Scientist: The target is MIP18 family-like domain-containing protein, or perhaps one domain of it. The site is a chemical mixture: aromatic rings and greasy side chains on helices, beside loops that offer polar groups and exposed backbone. A binder has to cover the greasy parts without leaving the polar ones unsatisfied. The parent is a nanobody, and residues are numbered sequentially along each chain.

Target sequence: MSEDLKKKVIEALETVTDPEIGIDVYNLGLIYDIRVVDEKTVKIAMSLTTMFCPLAATLPLMIIDVLKEKLGVDADVDIVYDPPWTPLRMTEKGRQMFKERFGYDIVEEYAKSTQEARE

Starting nanobody: QVQLVESGGGLVQAGGSLRLSCAASGFTISNYPIYWYRQAPGKEREWVAAIDAKGGETRYADSVKGRFTISRDNAKNTVYLQMNSLKPEDTAVYYCNVDDDPLGIPTKPYWGQGTQVTVSA

A model of the two together, with the target as the first chain:
Amino acid sequence: MSEDLKKKVIEALETVTDPEIGIDVYNLGLIYDIRVVDEKTVKIAMSLTTMFCPLAATLPLMIIDVLKEKLGVDADVDIVYDPPWTPLRMTEKGRQMFKERFGYDIVEEYAKSTQEARE
Amino acid sequence: QVQLVESGGGLVQAGGSLRLSCAASGFTISNYPIYWYRQAPGKEREWVAAIDAKGGETRYADSVKGRFTISRDNAKNTVYLQMNSLKPEDTAVYYCNVDDDPLGIPTKPYWGQGTQVTVSA
């Protein structure tokens, strides 16, 4: 039951697109945790690609609406700022989608930049 | 030619205070959120604090809430980190960072060279 519902929640989340980036919230790695409370209730912890994103109120509402519409599920969505999102959280599919859309591999660039700064 | 230069680090005893500065050149900080990170030896770099472009919103890592205050002076193109009630666990090199654009599209981060903070027991 909970594994089946969680899978359906993920599929629904893949239809919710960050309008600035054009990649869905799941493949961007914005979803930190999905907890099934019962057959009709889930709790979602998520973040944003930037801490002061103007979409901070909008994306959670889009998620709530999609889960209610597609699954009849009530979602409690919390935004997590610590730890902040990084490109390293993207799925391989999201990483490829980003590379196709923007022309660079942000995962590789982020990893190199933080390593160089340490030296 | 974005450049960030941190200063104000030093040696301080536990319970003490320090104020770090991050002076920016090559761009005007008034349009960008600014972040503080820190890195202790042998550990990964961790986020400490963030401030939005206008200075109206601030956010802090749980480990520093109530002890650290981030602020900005856009006229001086500078961001500050006031660190109070310092603990030995706060010992690290502190870096300021800008990597956001106004649309939130991830970009390559820019880091300063860092300033060392050492908190003795």

Colleague: Nobody has made or assayed any of these binders; the structures and the binding outcomes alike are computed. In the starting model, CDR2 and part of CDR1 cover the target's Met51 and Phe52, while CDR3 reaches Trp85, Phe98 and the helix bearing Tyr110 and Ser113.

Scientist: Take R59S in CDR2 together with P109K in CDR3. How does that variant do?

Colleague: R59S with P109K is computed to be strongly unfavorable, so the parent stays. Arg59 lies along the target's Met51, Phe52 and Tyr81, and its side chain hydrogen-bonds to the Met51 backbone. Pro109 touches Tyr110 and Ser113. Neither replacement is placed reliably by the model. Serine is probably too short to span what arginine covers, but the two changes can't be separated.

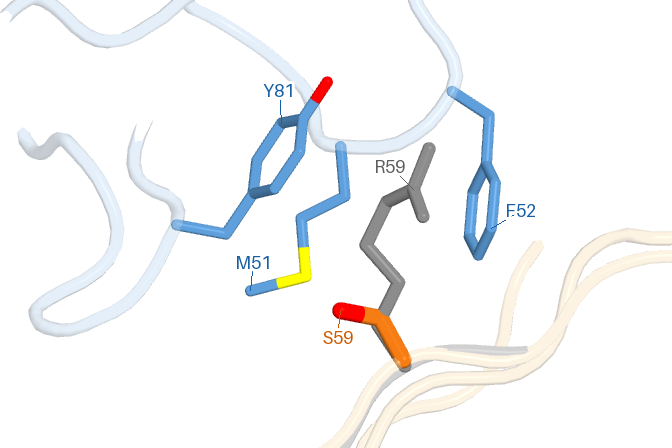
Close-up of R59S, with the old side chain in gray, the new one in orange and the target's Met51, Phe52 and Tyr81 in blue. Only one of the repeated predictions is pictured each time, with dashes for its possible hydrogen bonds; the text follows the consensus of the predictions, so the two can differ.

Scientist: What about P106D, near the middle of CDR3?

Colleague: P106D underperforms the parent in silico. Pro106 sits among the target's Ile21, Thr49, Trp85 and Phe98, and its backbone hydrogen-bonds to Tyr104. Asp106 keeps no lasting contact, and the binder shifts. Leu103 picks up Ile21, but Pro109 loses Tyr110. A likely reason is that a charged side chain suits this largely greasy pocket poorly.

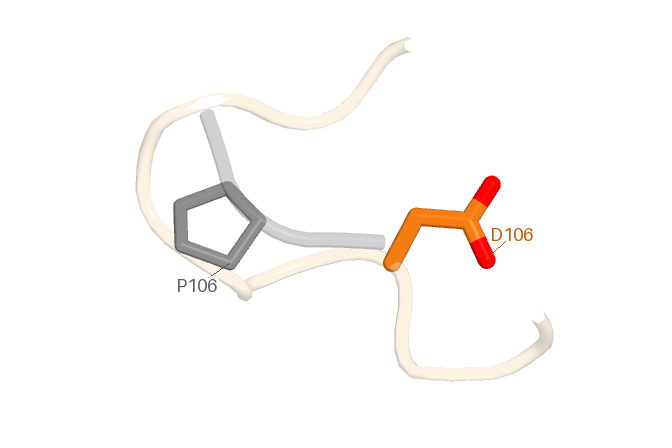
Close-up of P106D, with the old binder laid onto the new pose and no target residue close enough to be drawn.

Scientist: And P106G, which removes the side chain at that position without adding charge?

Colleague: That variant is also computed to be unfavorable, and the parent is kept. Gly106 holds none of proline's contacts, and the pose moves again. Pro102 now meets Trp85 and Tyr110, and Leu103 meets Ile21, while Pro109 leaves Tyr110. These new contacts don't appear to make up for the greasy surface that proline supplied.

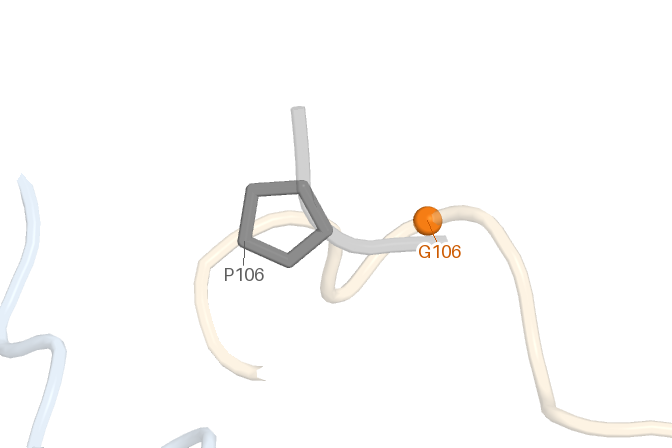
Close-up of P106G, with the old binder laid onto the new pose and no target residue close enough to be drawn.

Scientist: Next, D52I in CDR2 with L103H in CDR3, which trades a charge for grease at one position and grease for a polar ring at the other.

Colleague: The pair underperforms the parent in silico by a wide margin. Asp52 rests against the target's Phe52, and Leu103 only grazes Glu20. With both changed, the model gives no trustworthy placement for either residue, so the contacts don't show which change does the harm.

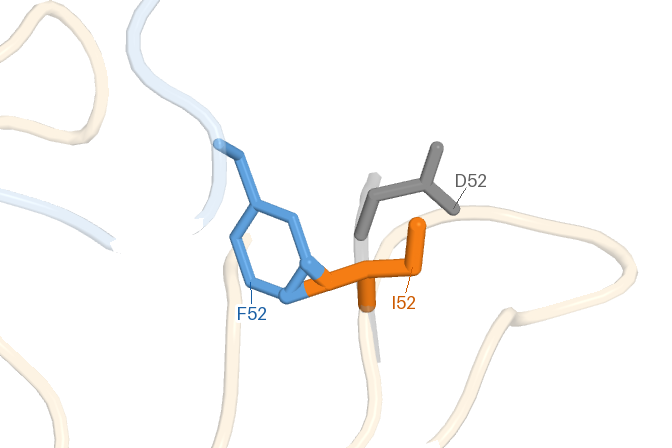
Close-up of D52I, with the target's Phe52 drawn.

Scientist: How does a triple change fare: P33I in CDR1, R59K in CDR2 and G104A in CDR3?

Colleague: P33I, R59K and G104A together are computed to be unfavorable; the parent stands. Ile33 still touches Phe52, as Pro33 does. Lys59 keeps Met51, Phe52 and Tyr81 but not arginine's hydrogen bond to the Met51 backbone. Position 104 loses its backbone hydrogen bond to Thr49. The pose shifts too: Pro106 leaves Ile21 and Thr49, and Ile105 leaves Phe102, though Trp47 and Leu103 gain contacts. The lost hydrogen bonds may contribute, but no single change can be blamed.

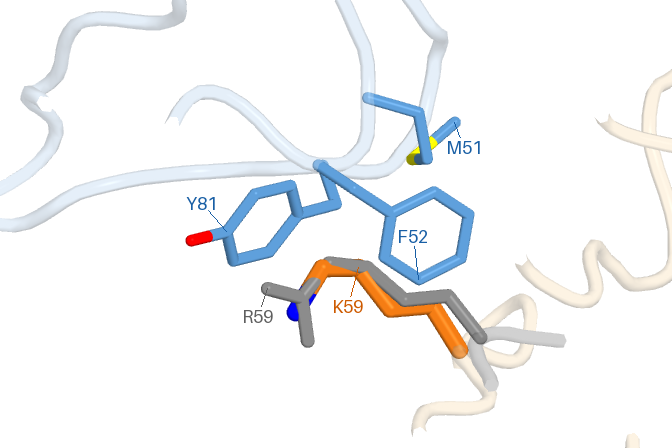
Close-up of R59K, with the target's Met51, Phe52 and Tyr81 drawn.

Scientist: Another triple: T58S in CDR2, with T107V and P109A in CDR3.

Colleague: This one outperforms the parent in silico, and all three changes carry forward. Ser58 grazes Phe52 just as Thr58 does. Val107 settles against Tyr104 and Ile106, which Thr107 barely reaches. Ala109 keeps Tyr110, and its backbone now hydrogen-bonds to Ser113. Elsewhere, Asp62 moves away from the like-charged Asp82, giving up a backbone hydrogen bond there. Valine's greasier side chain plausibly helps beside Ile106, though the credit belongs to the set.

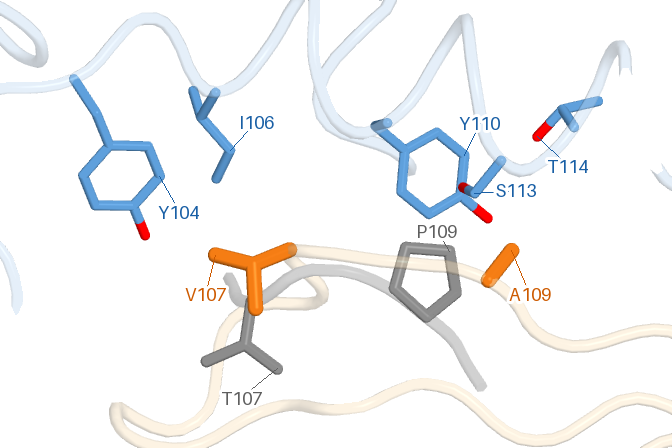
Close-up of P109A and T107V, with the target's Tyr104, Ile106, Tyr110, Ser113 and Thr114 drawn.

Scientist: Position 107 now holds valine. What does V107M do?

Colleague: V107M is computed to be unfavorable, so Val107 remains. Methionine still reaches Ile106 but loses Tyr104, and the neighboring Ile105 lets go of Thr49 and Ile106. Both side chains are greasy, so size is the likelier issue: the longer methionine seems to fit less well here.

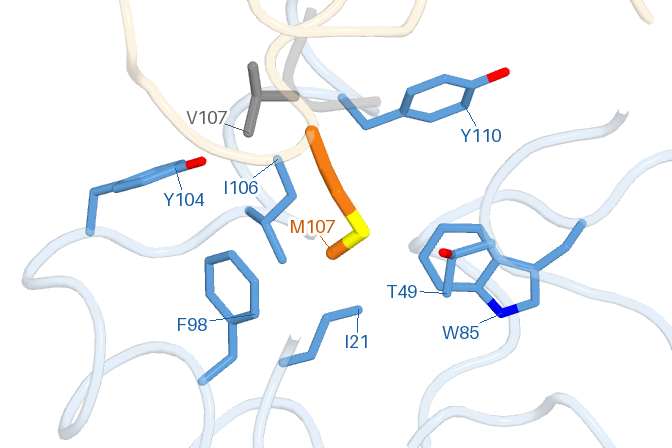
Close-up of V107M, with the target's Ile21, Thr49, Trp85, Phe98, Tyr104, Ile106 and Tyr110 drawn.

Scientist: And L103R, farther back in CDR3?

Colleague: It underperforms the parent in silico, which stays unchanged. In this parent Leu103 lies against the target's Phe102; Arg103 gives that up and only brushes Tyr104. Ile105 gains Phe98 but loses Thr49. The lost greasy contact with Phe102 probably matters in this background.

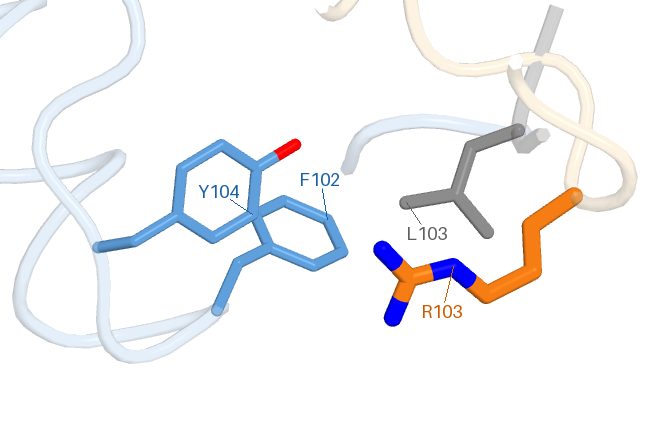
Close-up of L103R, with the target's Phe102 and Tyr104 drawn.

Scientist: Consider R59E with L103I: a charge reversal in CDR2 and a reshaped greasy residue in CDR3.

Colleague: R59E with L103I is computed to be unfavorable, and the parent holds. The contacts don't say why. Glu59 still touches Met51, Phe52 and Tyr81, and Ile103 keeps Phe102 while adding Phe98. Asp99 even gains a hydrogen bond to Tyr110, although the binder's Arg45 comes near the target's like-charged Arg118.

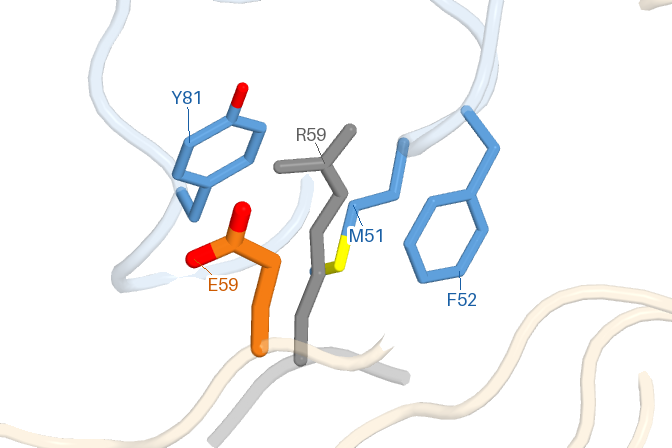
Close-up of R59E, with the target's Met51, Phe52 and Tyr81 drawn.

Scientist: Now R59S again, this time with D99H at the start of CDR3.

Colleague: That variant underperforms the parent in silico, and by a large margin. Arg59 covers Met51, Phe52 and Tyr81, whereas Asp99 only skims Tyr110. Neither Ser59 nor His99 gets a dependable position in the model. Losing arginine's reach is a plausible cause, but D99H may share in it.

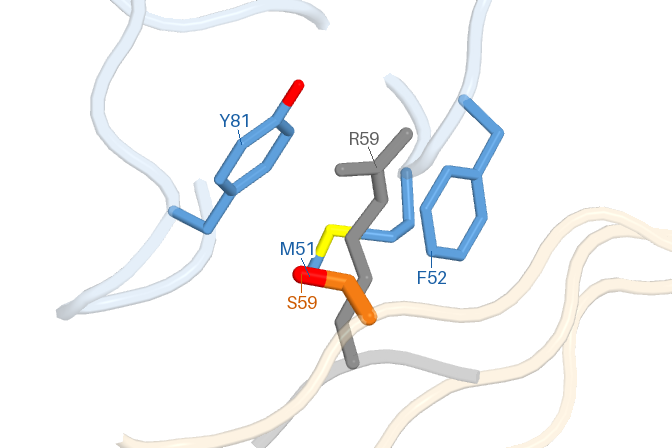
Close-up of R59S, with the target's Met51, Phe52 and Tyr81 drawn.

Scientist: What of P33D in CDR1 with A53P in CDR2?

Colleague: P33D with A53P is computed to be favorable, and the pair enters the parent. Asp33 rests against Phe52, as Pro33 does, and position 53 has no lasting target contact before or after. The gain shows up elsewhere: Asp99 now hydrogen-bonds to Tyr110 and lies against it. That may help, even with Arg45 drawing near the like-charged Arg118, but the two changes aren't separated.

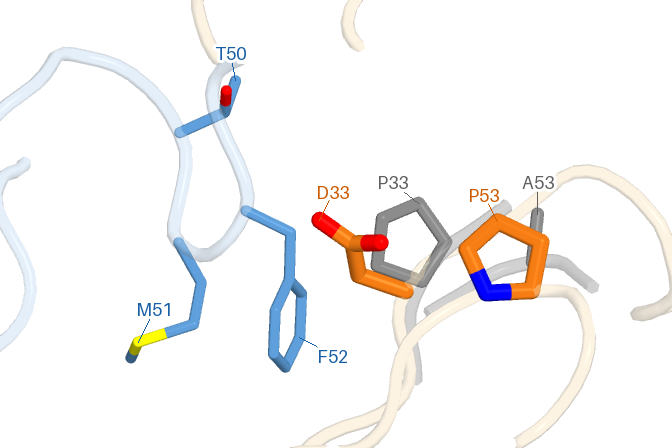
Close-up of P33D and A53P, with the target's Thr50, Met51 and Phe52 drawn.

Scientist: Then D33E in CDR1, with L103D and I105S in CDR3.

Colleague: The three together are computed to be strongly unfavorable, leaving the parent as it is. Glu33 actually gains: it touches Thr50 and Met51 as well as Phe52, and hydrogen-bonds to the backbone of Met51 and Phe52. But Asp103 loses Phe102, and Ser105 gives up Ile21, Thr49, Trp85 and Ile106 for a faint touch on Tyr104. The pose shifts, and Asp99 loses Tyr110. Swapping two greasy side chains for polar ones probably costs more than Glu33 returns.

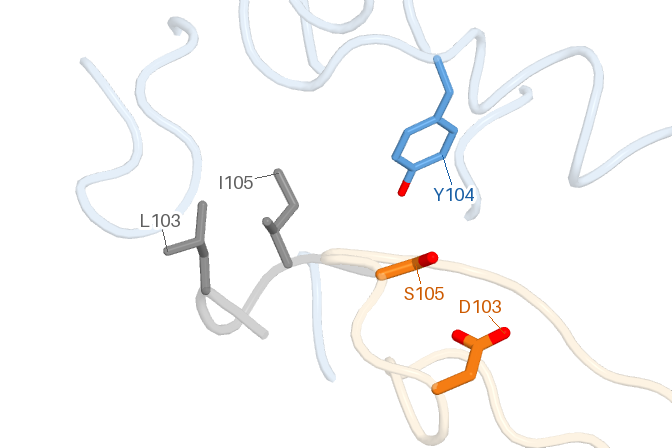
Close-up of I105S and L103D, with the old binder laid onto the new pose and the target's Tyr104 drawn.

Scientist: D101V replaces a charged CDR3 residue with a greasy one. What happens?

Colleague: D101V outperforms the parent in silico and becomes part of it. As a lone change, it earns the credit, yet the contacts don't explain why. Asp101 and Val101 both just graze Thr50, and the only other difference is that Pro106 loses Tyr110.

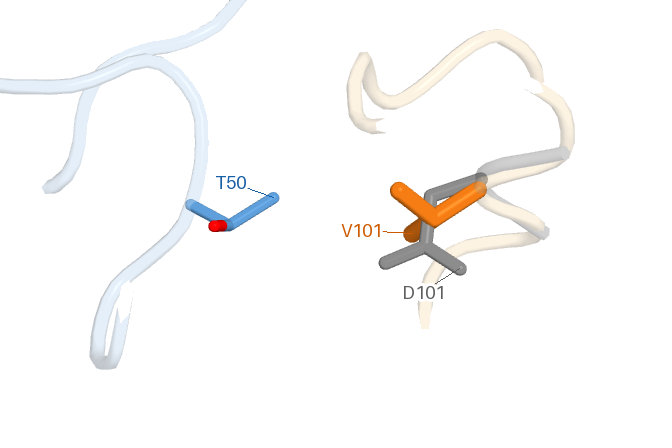
Close-up of D101V, with the target's Thr50 drawn.

Scientist: Does L103R behave differently in this parent?

Colleague: Here L103R roughly ties with the parent in silico, so Leu103 stays. Unlike in the earlier background, Arg103 remains against Phe102, and Pro106 gains Thr49. Keeping the Phe102 contact may be why the charge costs little here.

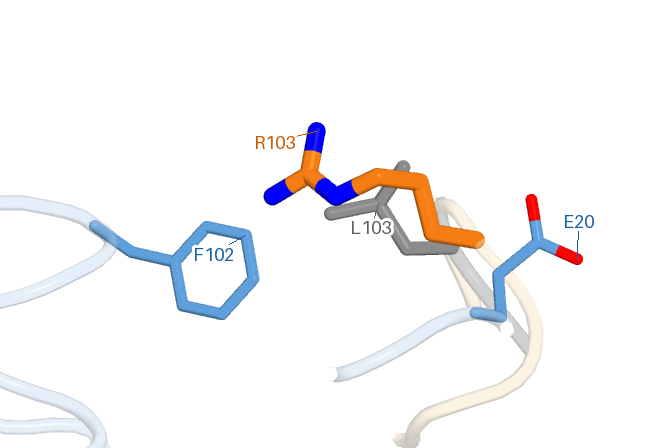
Close-up of L103R, with the target's Glu20 and Phe102 drawn.

Scientist: And L103R combined with G56S in CDR2 and K108R in CDR3?

Colleague: This variant is computed to be neutral, and the parent is retained. Position 56 makes no steady contact either way. Arg103 now only skims Glu20, Ile21 and Phe102, while Arg108 keeps lysine's contact with Ser113 and adds a salt bridge to Glu116. The new charge pairing may offset the weaker contact at 103, but the set doesn't prove it.

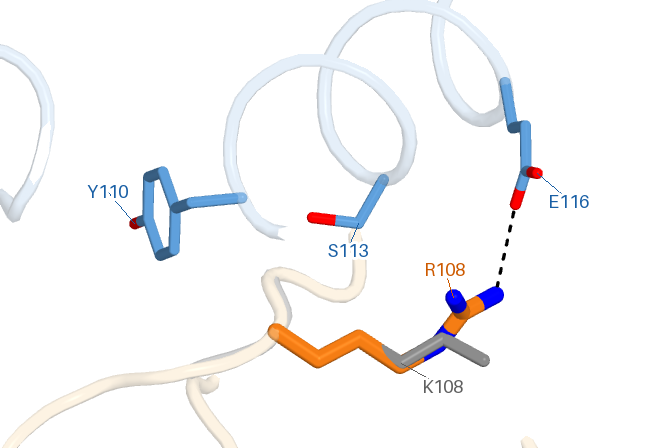
Close-up of K108R, with the target's Tyr110, Ser113 and Glu116 drawn.

Scientist: What does D52N do, removing the charge in CDR2 but keeping nearly the same size?

Colleague: D52N performs on a par with the parent in silico; Asp52 stays. Both side chains rest against Phe52. Its charge seems to matter little, which fits a contact with an uncharged ring.

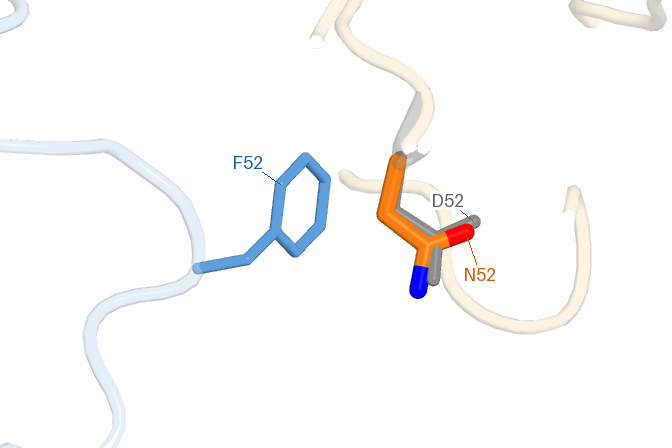
Close-up of D52N, with the target's Phe52 drawn.

Scientist: And K108R by itself?

Colleague: Alone, K108R is also computed to be about even with the parent, which doesn't change. Arg108 still touches Ser113 and forms the salt bridge to Glu116. Lysine and arginine carry the same positive charge, so the swap is mild, and the extra pairing brings no clear predicted gain.

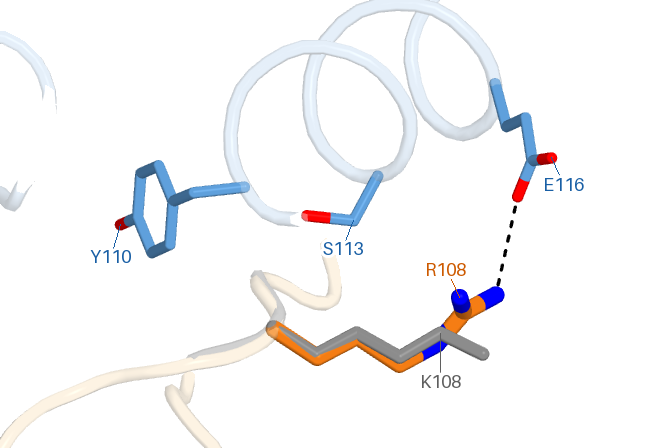
Close-up of K108R, with the target's Tyr110, Ser113 and Glu116 drawn.

Scientist: Position 109 holds alanine now. How about A109V?

Colleague: A109V underperforms the parent in silico, so Ala109 is kept. Valine touches both Tyr110 and Ser113, but the backbone hydrogen bond to Ser113 disappears. So do Gly104's to Thr49 and Asp99's to Tyr110. Val101 gains Trp85, Pro87 and Tyr110. Valine's added bulk probably disturbs the loop, at the expense of those hydrogen bonds.

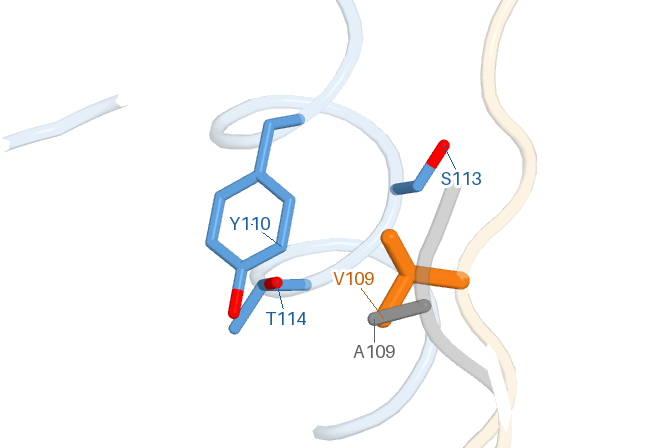
Close-up of A109V, with the target's Tyr110, Ser113 and Thr114 drawn.

Scientist: Which design leads overall, then?

Colleague: The parent that gained D101V. It differs from the start by P33D, A53P, T58S, D101V, T107V and P109A, and is computed to be far more favorable than the start.

Final nanobody: QVQLVESGGGLVQAGGSLRLSCAASGFTISNYDIYWYRQAPGKEREWVAAIDPKGGESRYADSVKGRFTISRDNAKNTVYLQMNSLKPEDTAVYYCNVDDVPLGIPVKAYWGQGTQVTVSA

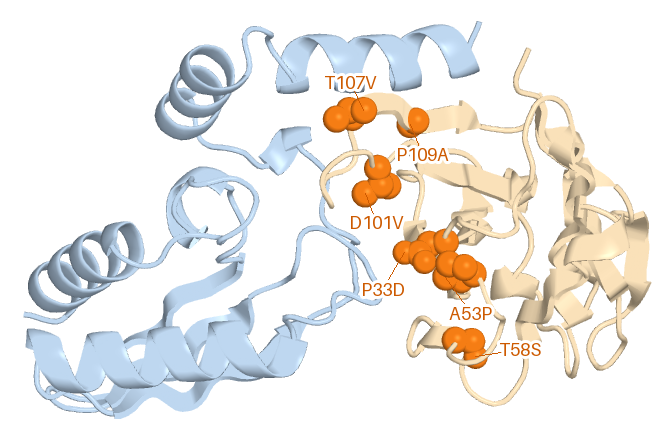
The whole final complex, with the target in pale blue, the binder in pale orange and the side chains that differ from the start as orange spheres.

Scientist: What does this target want from a binder?

Colleague: The predictions favor a greasy, closely fitted CDR3 center. Proline at 106 is the clearest case, since aspartate and glycine each lose out alone. Ile105 meets Ile21, Trp85 and Ile106; serine there appears only in a poor set. At 107, valine is favored over the longer methionine. At 109, small alanine is favored over valine, and its backbone bonds to Ser113.

In CDR2, a long arginine at 59 suits Met51, Phe52 and Tyr81. Every set that replaces it does worse, though always alongside other changes. Position 52 accepts aspartate or asparagine against Phe52. In CDR1, Asp33 belongs to a favorable pair, so its own share is unknown.

Some positions are looser. Lysine and arginine are about equal at 108, near Ser113 and Glu116. At 103, leucine against Phe102 is the safer choice, because arginine's predicted cost depends on the background. Valine at 101 is favored for reasons the contacts don't reveal.

What to avoid, then, is charge or an empty space at 106, extra bulk at 107 or 109, and, more tentatively, a short side chain at 59 or polar replacements at 103 and 105 together.